# Side-chain replacements in a minibinder against a Streptomyces protein

The target was a 4'-phosphopantetheinyl transferase domain-containing protein from Streptomyces.

Target sequence: MLISDAVRRIPAHLQSAGVDLVDLARFERAVDRCGDSLAFRYFTAHERRIAKEWATEERSAAEVLAHFFGVKESVVKLMGGLPAAGRLADISVAVPDGGWGSEHWTVHLSGPLAPWSRSDHGIVGASARLEDGLALAWAAAPSEGGAP

Starting binder sequence: SKAKEVGRLAEGLLKYLEDLVEEKGLVKKFPRQYAEIVSLRKKAKKIKESGDESDIEELKRIIEKLKELVKELGDYIDKEQFEELIEEVEEVLQ

Predicted starting complex, target first:
């Protein structure tokens, strides 16, 4: 997928978005090298379970986690940075009914980040594999009183 | 094996805790706890590598000591996160 095609998938009606590029192979090597300590540090139990469930012959669990990482980094950019008390595990990707193939995923903020929630629709995000082993991730929030 | 899998998870959790203590500058404040974390991580790694099922009781002791360490580090770490992670490892151990 071309980056221009991936950018067009960002919902135009949302007022702001964070964007992140992830080097999938580099991230997968980091997961292989650091083992479970990296997975425990950055991901919720739910995300780790979903990564295993969404793995295929063409897409490893580590790649799914790389996509979740990209969405989390996009949320950090959307917020203008991560507060000192906040952690990436406090930004969680929820499982949508469509699974991997969903147009976007719901993002939940917890712990020290919970006050950053904007509306009952919350933050949405997605990630798409590009050419050359990159993934383009994004996260966006509706305006006050807006809808997704 | 179960010993290998639980040993791997315990090693990973102890490594995460070890790294937090280092990054937050807590080694000098909690020197006994830091030394114990490192020791337990090495034991868990050895059990992971051997996969010896007779070490299941030692893994249970490692997990109990990890719970104590989390309590002692208290407000300097996310105690609730570690309690949830420990419970996850215990579910695999049964």
């Amino acid at each position: 997928m071309l980056i221009s095609d991936a950018v067009r998938r960002i919902p135009a009606h949302l007022q702001s978005a964070g964007v992140d590029l992830v080097d999938l192979a580099r991230f997968e090597r980091a997961v292989d090298r650091c083992g479970d300590s990296l997975a425990f540090r950055y991901f919720t139990a739910h995300e780790r379970r979903i990564a295993k469930e969404w793995a295929t012959e063409e897409r490893s669990a580590a790649e799914v986690l790389a996509h979740f990482f990209g969405v989390k980094e996009s949320v950090v950019k959307l917020m203008g940075g991560l507060p000192a008390a906040g952690r990436l595990a406090d930004i969680s990707v929820a499982v949508p009914d469509g699974g991997w193939g969903s147009e976007h995923w719901t993002v939940h903020l917890s712990g020290p980040l919970a006050p950053w929630s904007r509306s009952d629709h919350g933050i949405v995000g997605a990630s798409a594999r590009l050419e050359d082993g990159l993934a383009l991730a994004w996260a966006a929030a509706p305006s006050e009183g807006g809808a997704p | 094996s179960k010993a290998k899998e639980v040993g791997r998870l315990a090693e990973g959790l102890l490594k995460y805790l070890e790294d937090l203590v280092e990054e937050k500058g807590l080694v000098k404040k909690f020197p006994r706890q830091y030394a114990e974390i490192v020791s337990l991580r090495k034991k868990a790694k050895k059990i992971k590598e051997s996969g010896d099922e007779s070490d299941i009781e030692e893994l249970k002791r490692i997990i109990e000591k990890l719970k104590e360490l989390v309590k002692e580090l208290g407000d300097y770490i996310d105690k609730e996160q570690f309690e949830e992670l420990i419970e996850e490892v215990e579910e695999v151990l049964q």

All structures and binding outcomes described here were computed, and none was measured.

## 1. Y16→D + E88→Q

In the starting binder, which served as the first template, Y16 in helix 1 rested against target F40 and R41, and E88 in helix 4 formed a salt bridge with target R48. The variant was predicted to lose affinity. It could not be placed reliably on the target, perhaps because it lacked both an aromatic ring and a complementary charge. The template was kept.

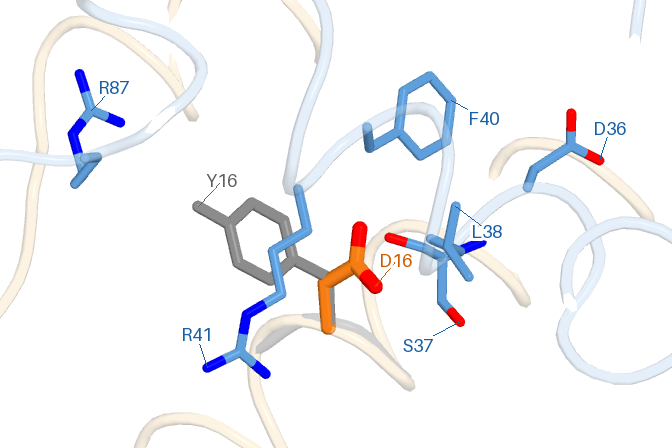
Y16→D overlaid on the template's pose near target F40 and R41, with the old side chain gray, the new one orange and target residues blue. Dashes in these pictures mark polar contacts in a single prediction; the text counts only contacts that most of the models share.

## 2. L17→M

Binder L17, in helix 1, had no consistent contact with the target. With methionine in place, predicted binding fell. No dependable complex emerged, and the contacts did not explain the loss.

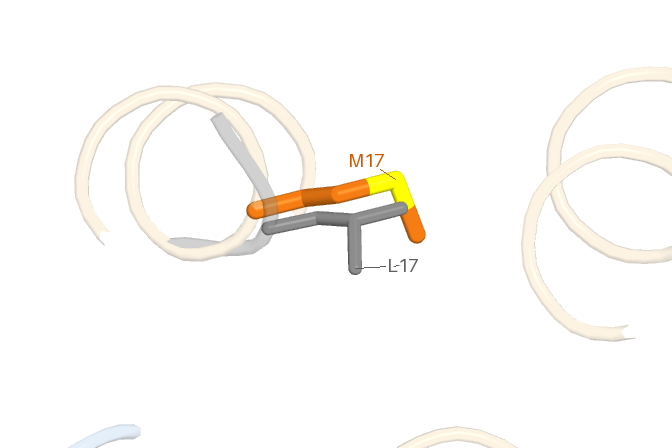
L17→M, with no target residue near enough to be drawn.

## 3. L13→V + E88→Q

These replacements altered binder L13, which lay against target F40 from helix 1, and E88, the partner of target R48. The computed outcome was a decline in binding. The binder's position became uncertain. Valine may have been too short to reach the ring, or neutral glutamine a poor partner for arginine.

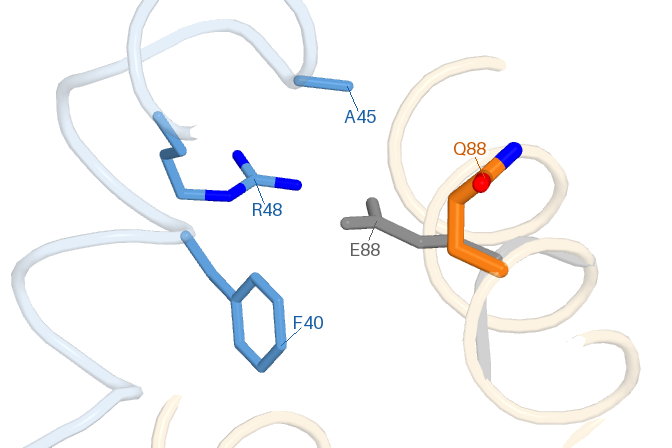
E88→Q overlaid on the template's pose near target F40, A45 and R48.

## 4. R8→Y + G12→H

In helix 1, binder R8 packed against target D36 and formed a salt bridge with it, while G12 grazed target D36, S37 and F40. With both replacements applied, binding was expected to be reduced. The complex was poorly defined. Tyrosine removed a favorable charge, and histidine may have crowded a spot where glycine let the helix approach closely.

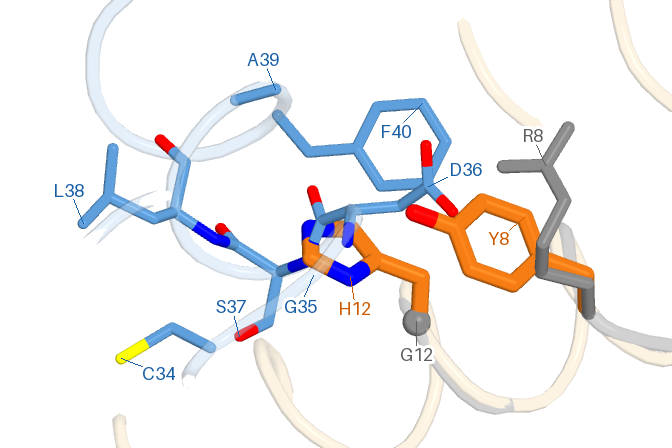
R8→Y + G12→H overlaid on the template's pose near target D36, S37 and F40.

## 5. Y16→N + D19→Q + E88→D

Binder Y16 covered target F40 and R41, nearby D19 brushed target R41, and E88 paired with target R48. Together, the replacements lowered predicted affinity. No trustworthy arrangement was found. Loss of the aromatic ring was again a plausible cause, although aspartate at 88 also shortened the reach of that charge.

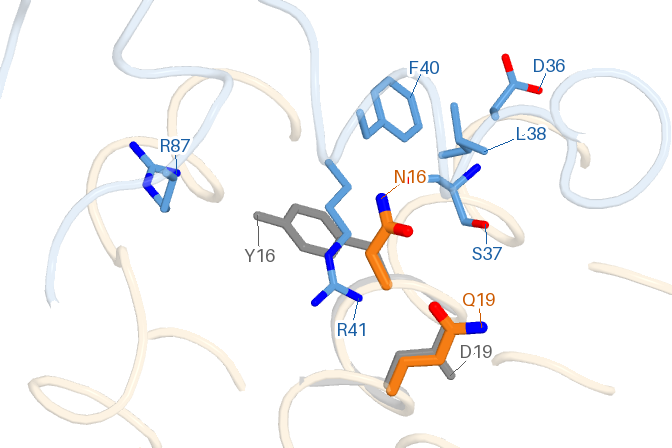
Y16→N + D19→Q overlaid on the template's pose near target S37, F40 and R41.

## 6. Q81→A

Binder Q81, in helix 4, made a hydrogen bond to R87 in a target loop. The alanine variant lost modelled affinity. Its placement was unresolved, but a methyl group cannot form that bond, so this lone replacement suggested that the polar contact mattered. The starting binder remained the template.

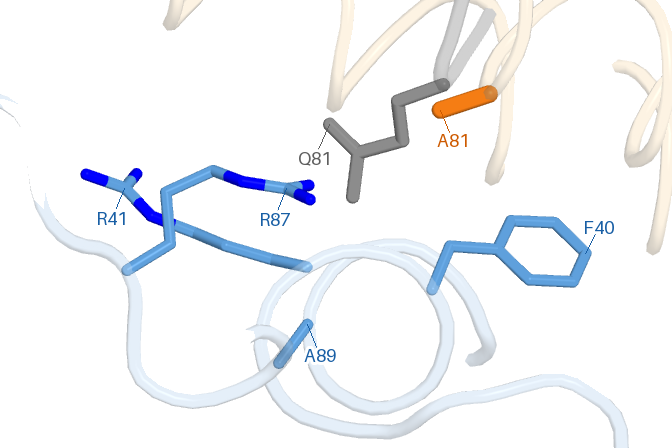
Q81→A near target F40, R41, R87 and A89.

## 7. L9→M

Binder L9, in helix 1, made only glancing contact with target D36 and F40. With methionine in place, predicted binding rose sharply. M9 packed against target F40, probably because its long, flexible, unbranched side chain could settle on a ring that leucine scarcely reached. This design became the template.

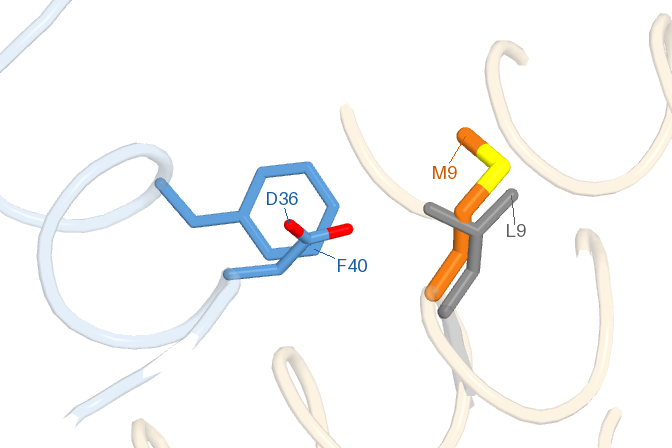
L9→M beside target D36 and F40.

## 8. G12→N + L13→M

Two neighbors in the binder were replaced: G12, which skimmed target D36, S37 and F40, and L13, which leaned on target F40. The result was a steep decline in computed binding. No credible bound position remained. Asparagine may have been too large for the space at 12, or methionine a poorer fit at 13; the design could not separate these effects.

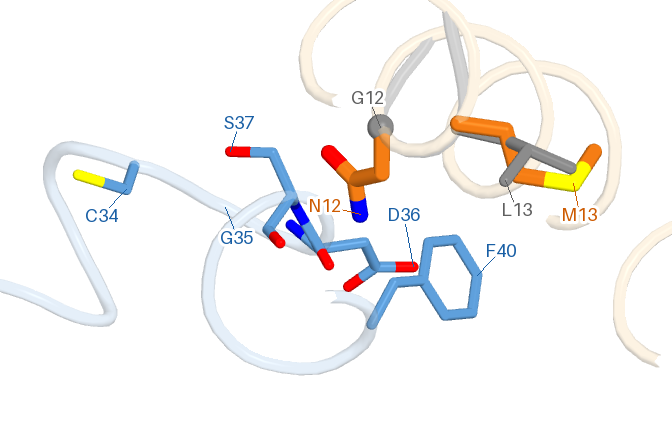
G12→N + L13→M overlaid on the template's pose near target D36, S37 and F40.

## 9. D19→E

Binder D19 lay just within reach of target R41. With glutamate substituted, binding was expected to be greatly reduced. The chains could not be fitted together with confidence. The contacts offered no explanation, since the replacement kept the charge and added only a methylene group.

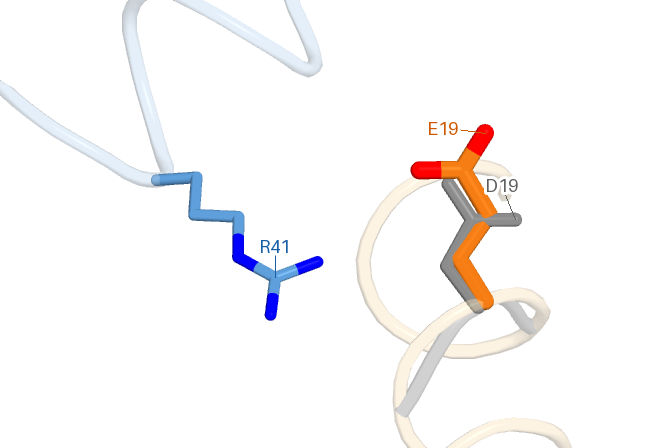
D19→E overlaid on the template's pose beside target R41.

## 10. E68→K + L85→H

Binder E68, in helix 3, had no lasting target contact, whereas L85, in helix 4, sat against target F40. The pair of replacements raised predicted affinity.

H85 kept the packing against target F40, hydrogen-bonded to its backbone and also touched target T44 and A45. Elsewhere, binder E88 came to rest against target R48, and binder E91 gained a salt bridge with target R49. Histidine offers both a flat face and polar nitrogens, which plausibly suited a ring flanked by accessible backbone. K68 still made no steady contact, but neither replacement was tested alone. Both joined M9 in the template.

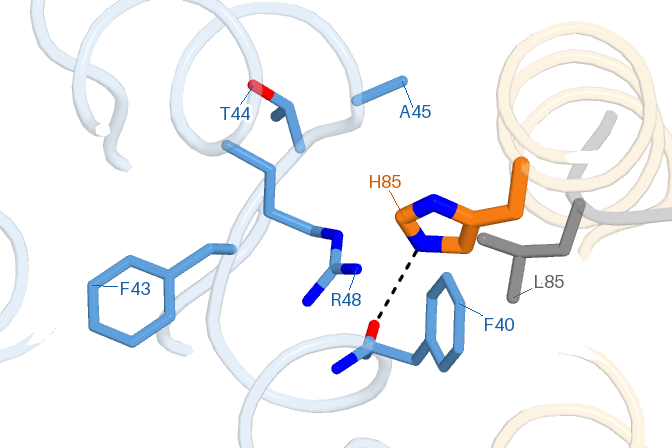
L85→H among target F40, F43, T44, A45 and R48.

## 11. Y16→W + D78→E

Binder Y16 lay across target F40 and R41. Binder D78, in a loop, packed and paired with target R87 while sitting near the like charge of target D90. The variant was predicted to lose much of its affinity. It yielded no reliable complex. Tryptophan may have been too bulky, or the longer glutamate may have shifted its charge unfavorably.

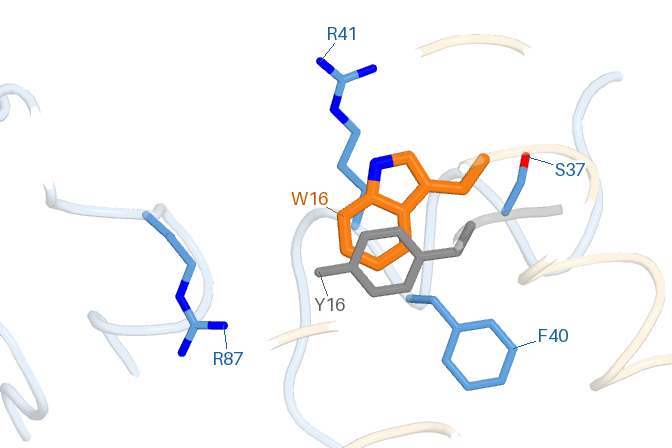
Y16→W near target S37, F40, R41 and R87.

## 12. G12→W + Q81→M + E91→K

Binder G12 lightly touched target D36, S37 and F40; in helix 4, Q81 hydrogen-bonded to target R87 and E91 paired with target R49. With all three replacements in place, modelled binding fell steeply. The bound arrangement was uncertain. Each change was a possible cause, through crowding at 12, a missing hydrogen bond at 81 or a reversed charge at 91.

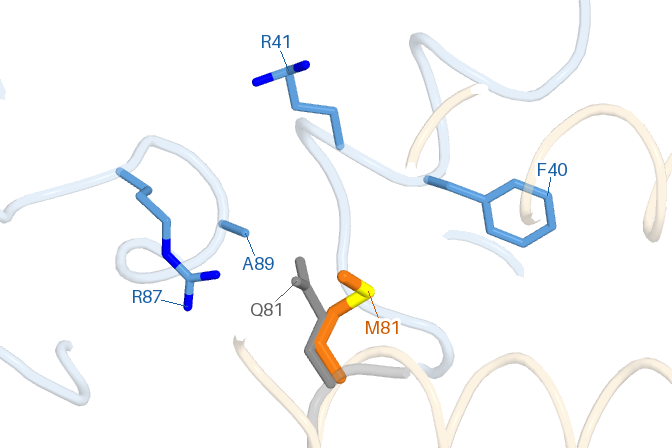
Q81→M overlaid on the template's pose near target F40, R41, R87 and A89.

## 13. K15→N + L20→D

This design altered binder K15, which rested on target S37, and L20, which grazed target R41, both in helix 1. The predicted outcome was a large decline in binding.

N15 still met target S37, but D20 had no regular partner. Binder Y16 gained a backbone hydrogen bond with target S37 and binder E88 reached target A45, while binder E91 lost its salt bridge with target R49. A charge in place of leucine might have disturbed the helical bundle, although the contacts did not establish this.

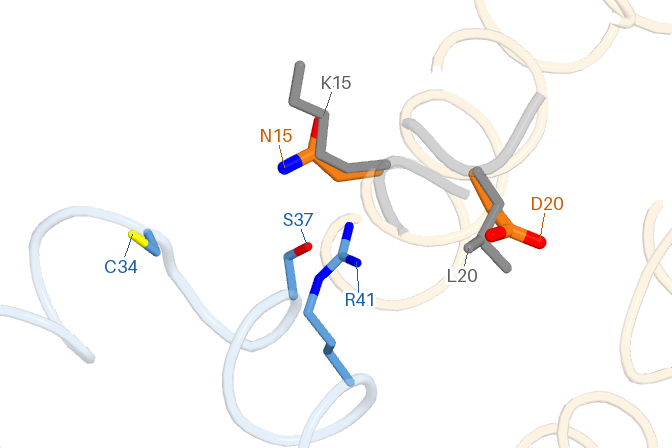
K15→N + L20→D near target C34, S37 and R41.

## 14. E23→H + E91→R

Binder E23, in helix 1, and E91, in helix 4, formed salt bridges with target R41 and R49, respectively. With both replaced, binding was expected to be much weaker.

H23 lost contact, and R91 put a positive charge close to target R49. Binder H85 gained a hydrogen bond to target R48, and binder E88 packed against target A45 instead of R48. These adjustments apparently could not offset the lost attraction and added repulsion. Design 10 remained the template.

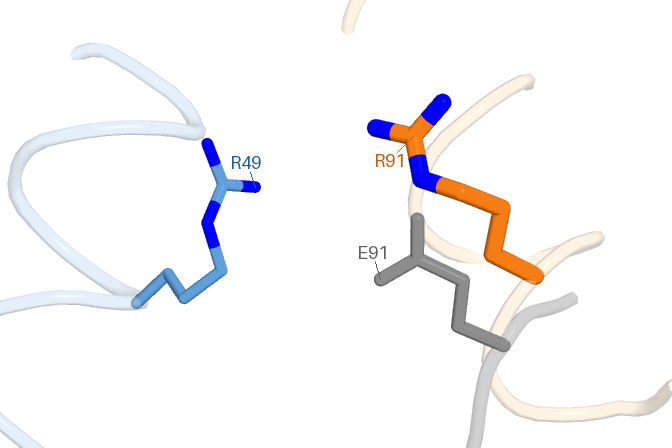
E91→R beside target R49.

## 15. D19→E + E22→K + V92→E

In helix 1, binder D19 brushed target R41 and E22 had no stable target contact; in helix 4, V92 just reached target K52. The combination raised predicted affinity.

E19 formed a salt bridge with target R41, plausibly through its longer reach. K22 stayed out of contact, and E92 still only skimmed target K52. Because D19→E alone had been strongly unfavorable in design 9, its effect seemed to depend on the accompanying replacements or those inherited from design 10. All three were carried forward.

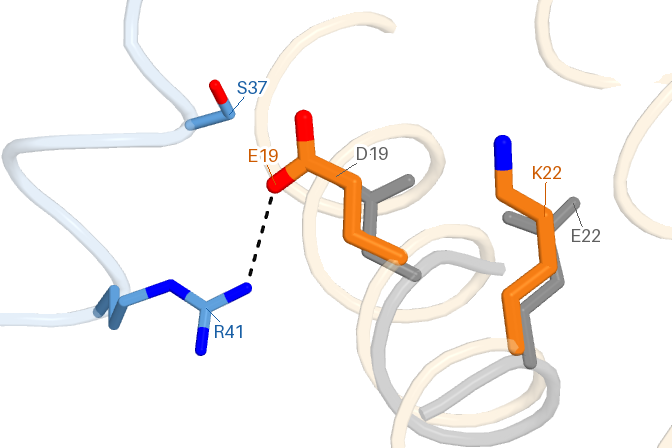
D19→E + E22→K near target S37 and R41.

## The resulting binder and the target's preferences

Design 15 was the best overall, with far better predicted binding than the start. It carried L9→M + D19→E + E22→K + E68→K + L85→H + V92→E.

Final binder sequence: SKAKEVGRMAEGLLKYLEELVKEKGLVKKFPRQYAEIVSLRKKAKKIKESGDESDIEELKRIIEKLKKLVKELGDYIDKEQFEEHIEEVEEELQ

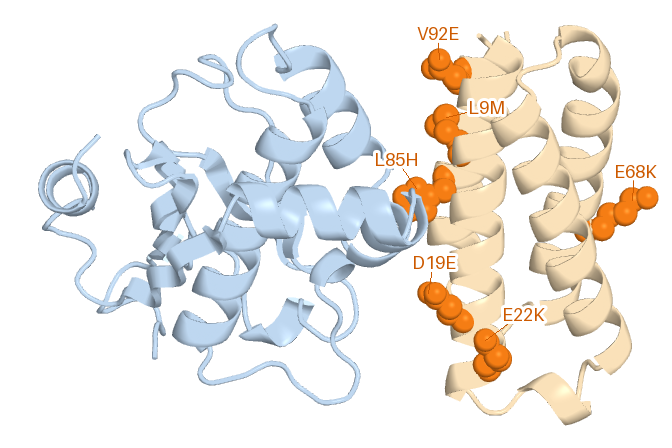
The final complex, with the target pale blue, the binder pale orange and side chains that differ from the start as orange spheres.

The predictions favored close packing around target F40, supplied in the final complex by binder L13, Y16 and H85. H85 also hydrogen-bonded to the backbone of target F40 and F43, while binder K15 and Y16 rested on target S37. Methionine at binder position 9 was the only replacement favored on its own, although its packing was not among the final complex's steady contacts.

Around this center, the predictions favored acidic or polar partners for the target's arginines: binder E19 and E23 for target R41, E88 for target R48, E91 for target R49, and D78 and Q81 for target R87.

They disfavored binder Q81→A and L17→M individually, as well as D19→E without its later companions. Evidence from combined replacements also argued against enlarging binder G12, replacing L13 or Y16, putting a charge at L20, or removing the negative charges facing the target's arginines.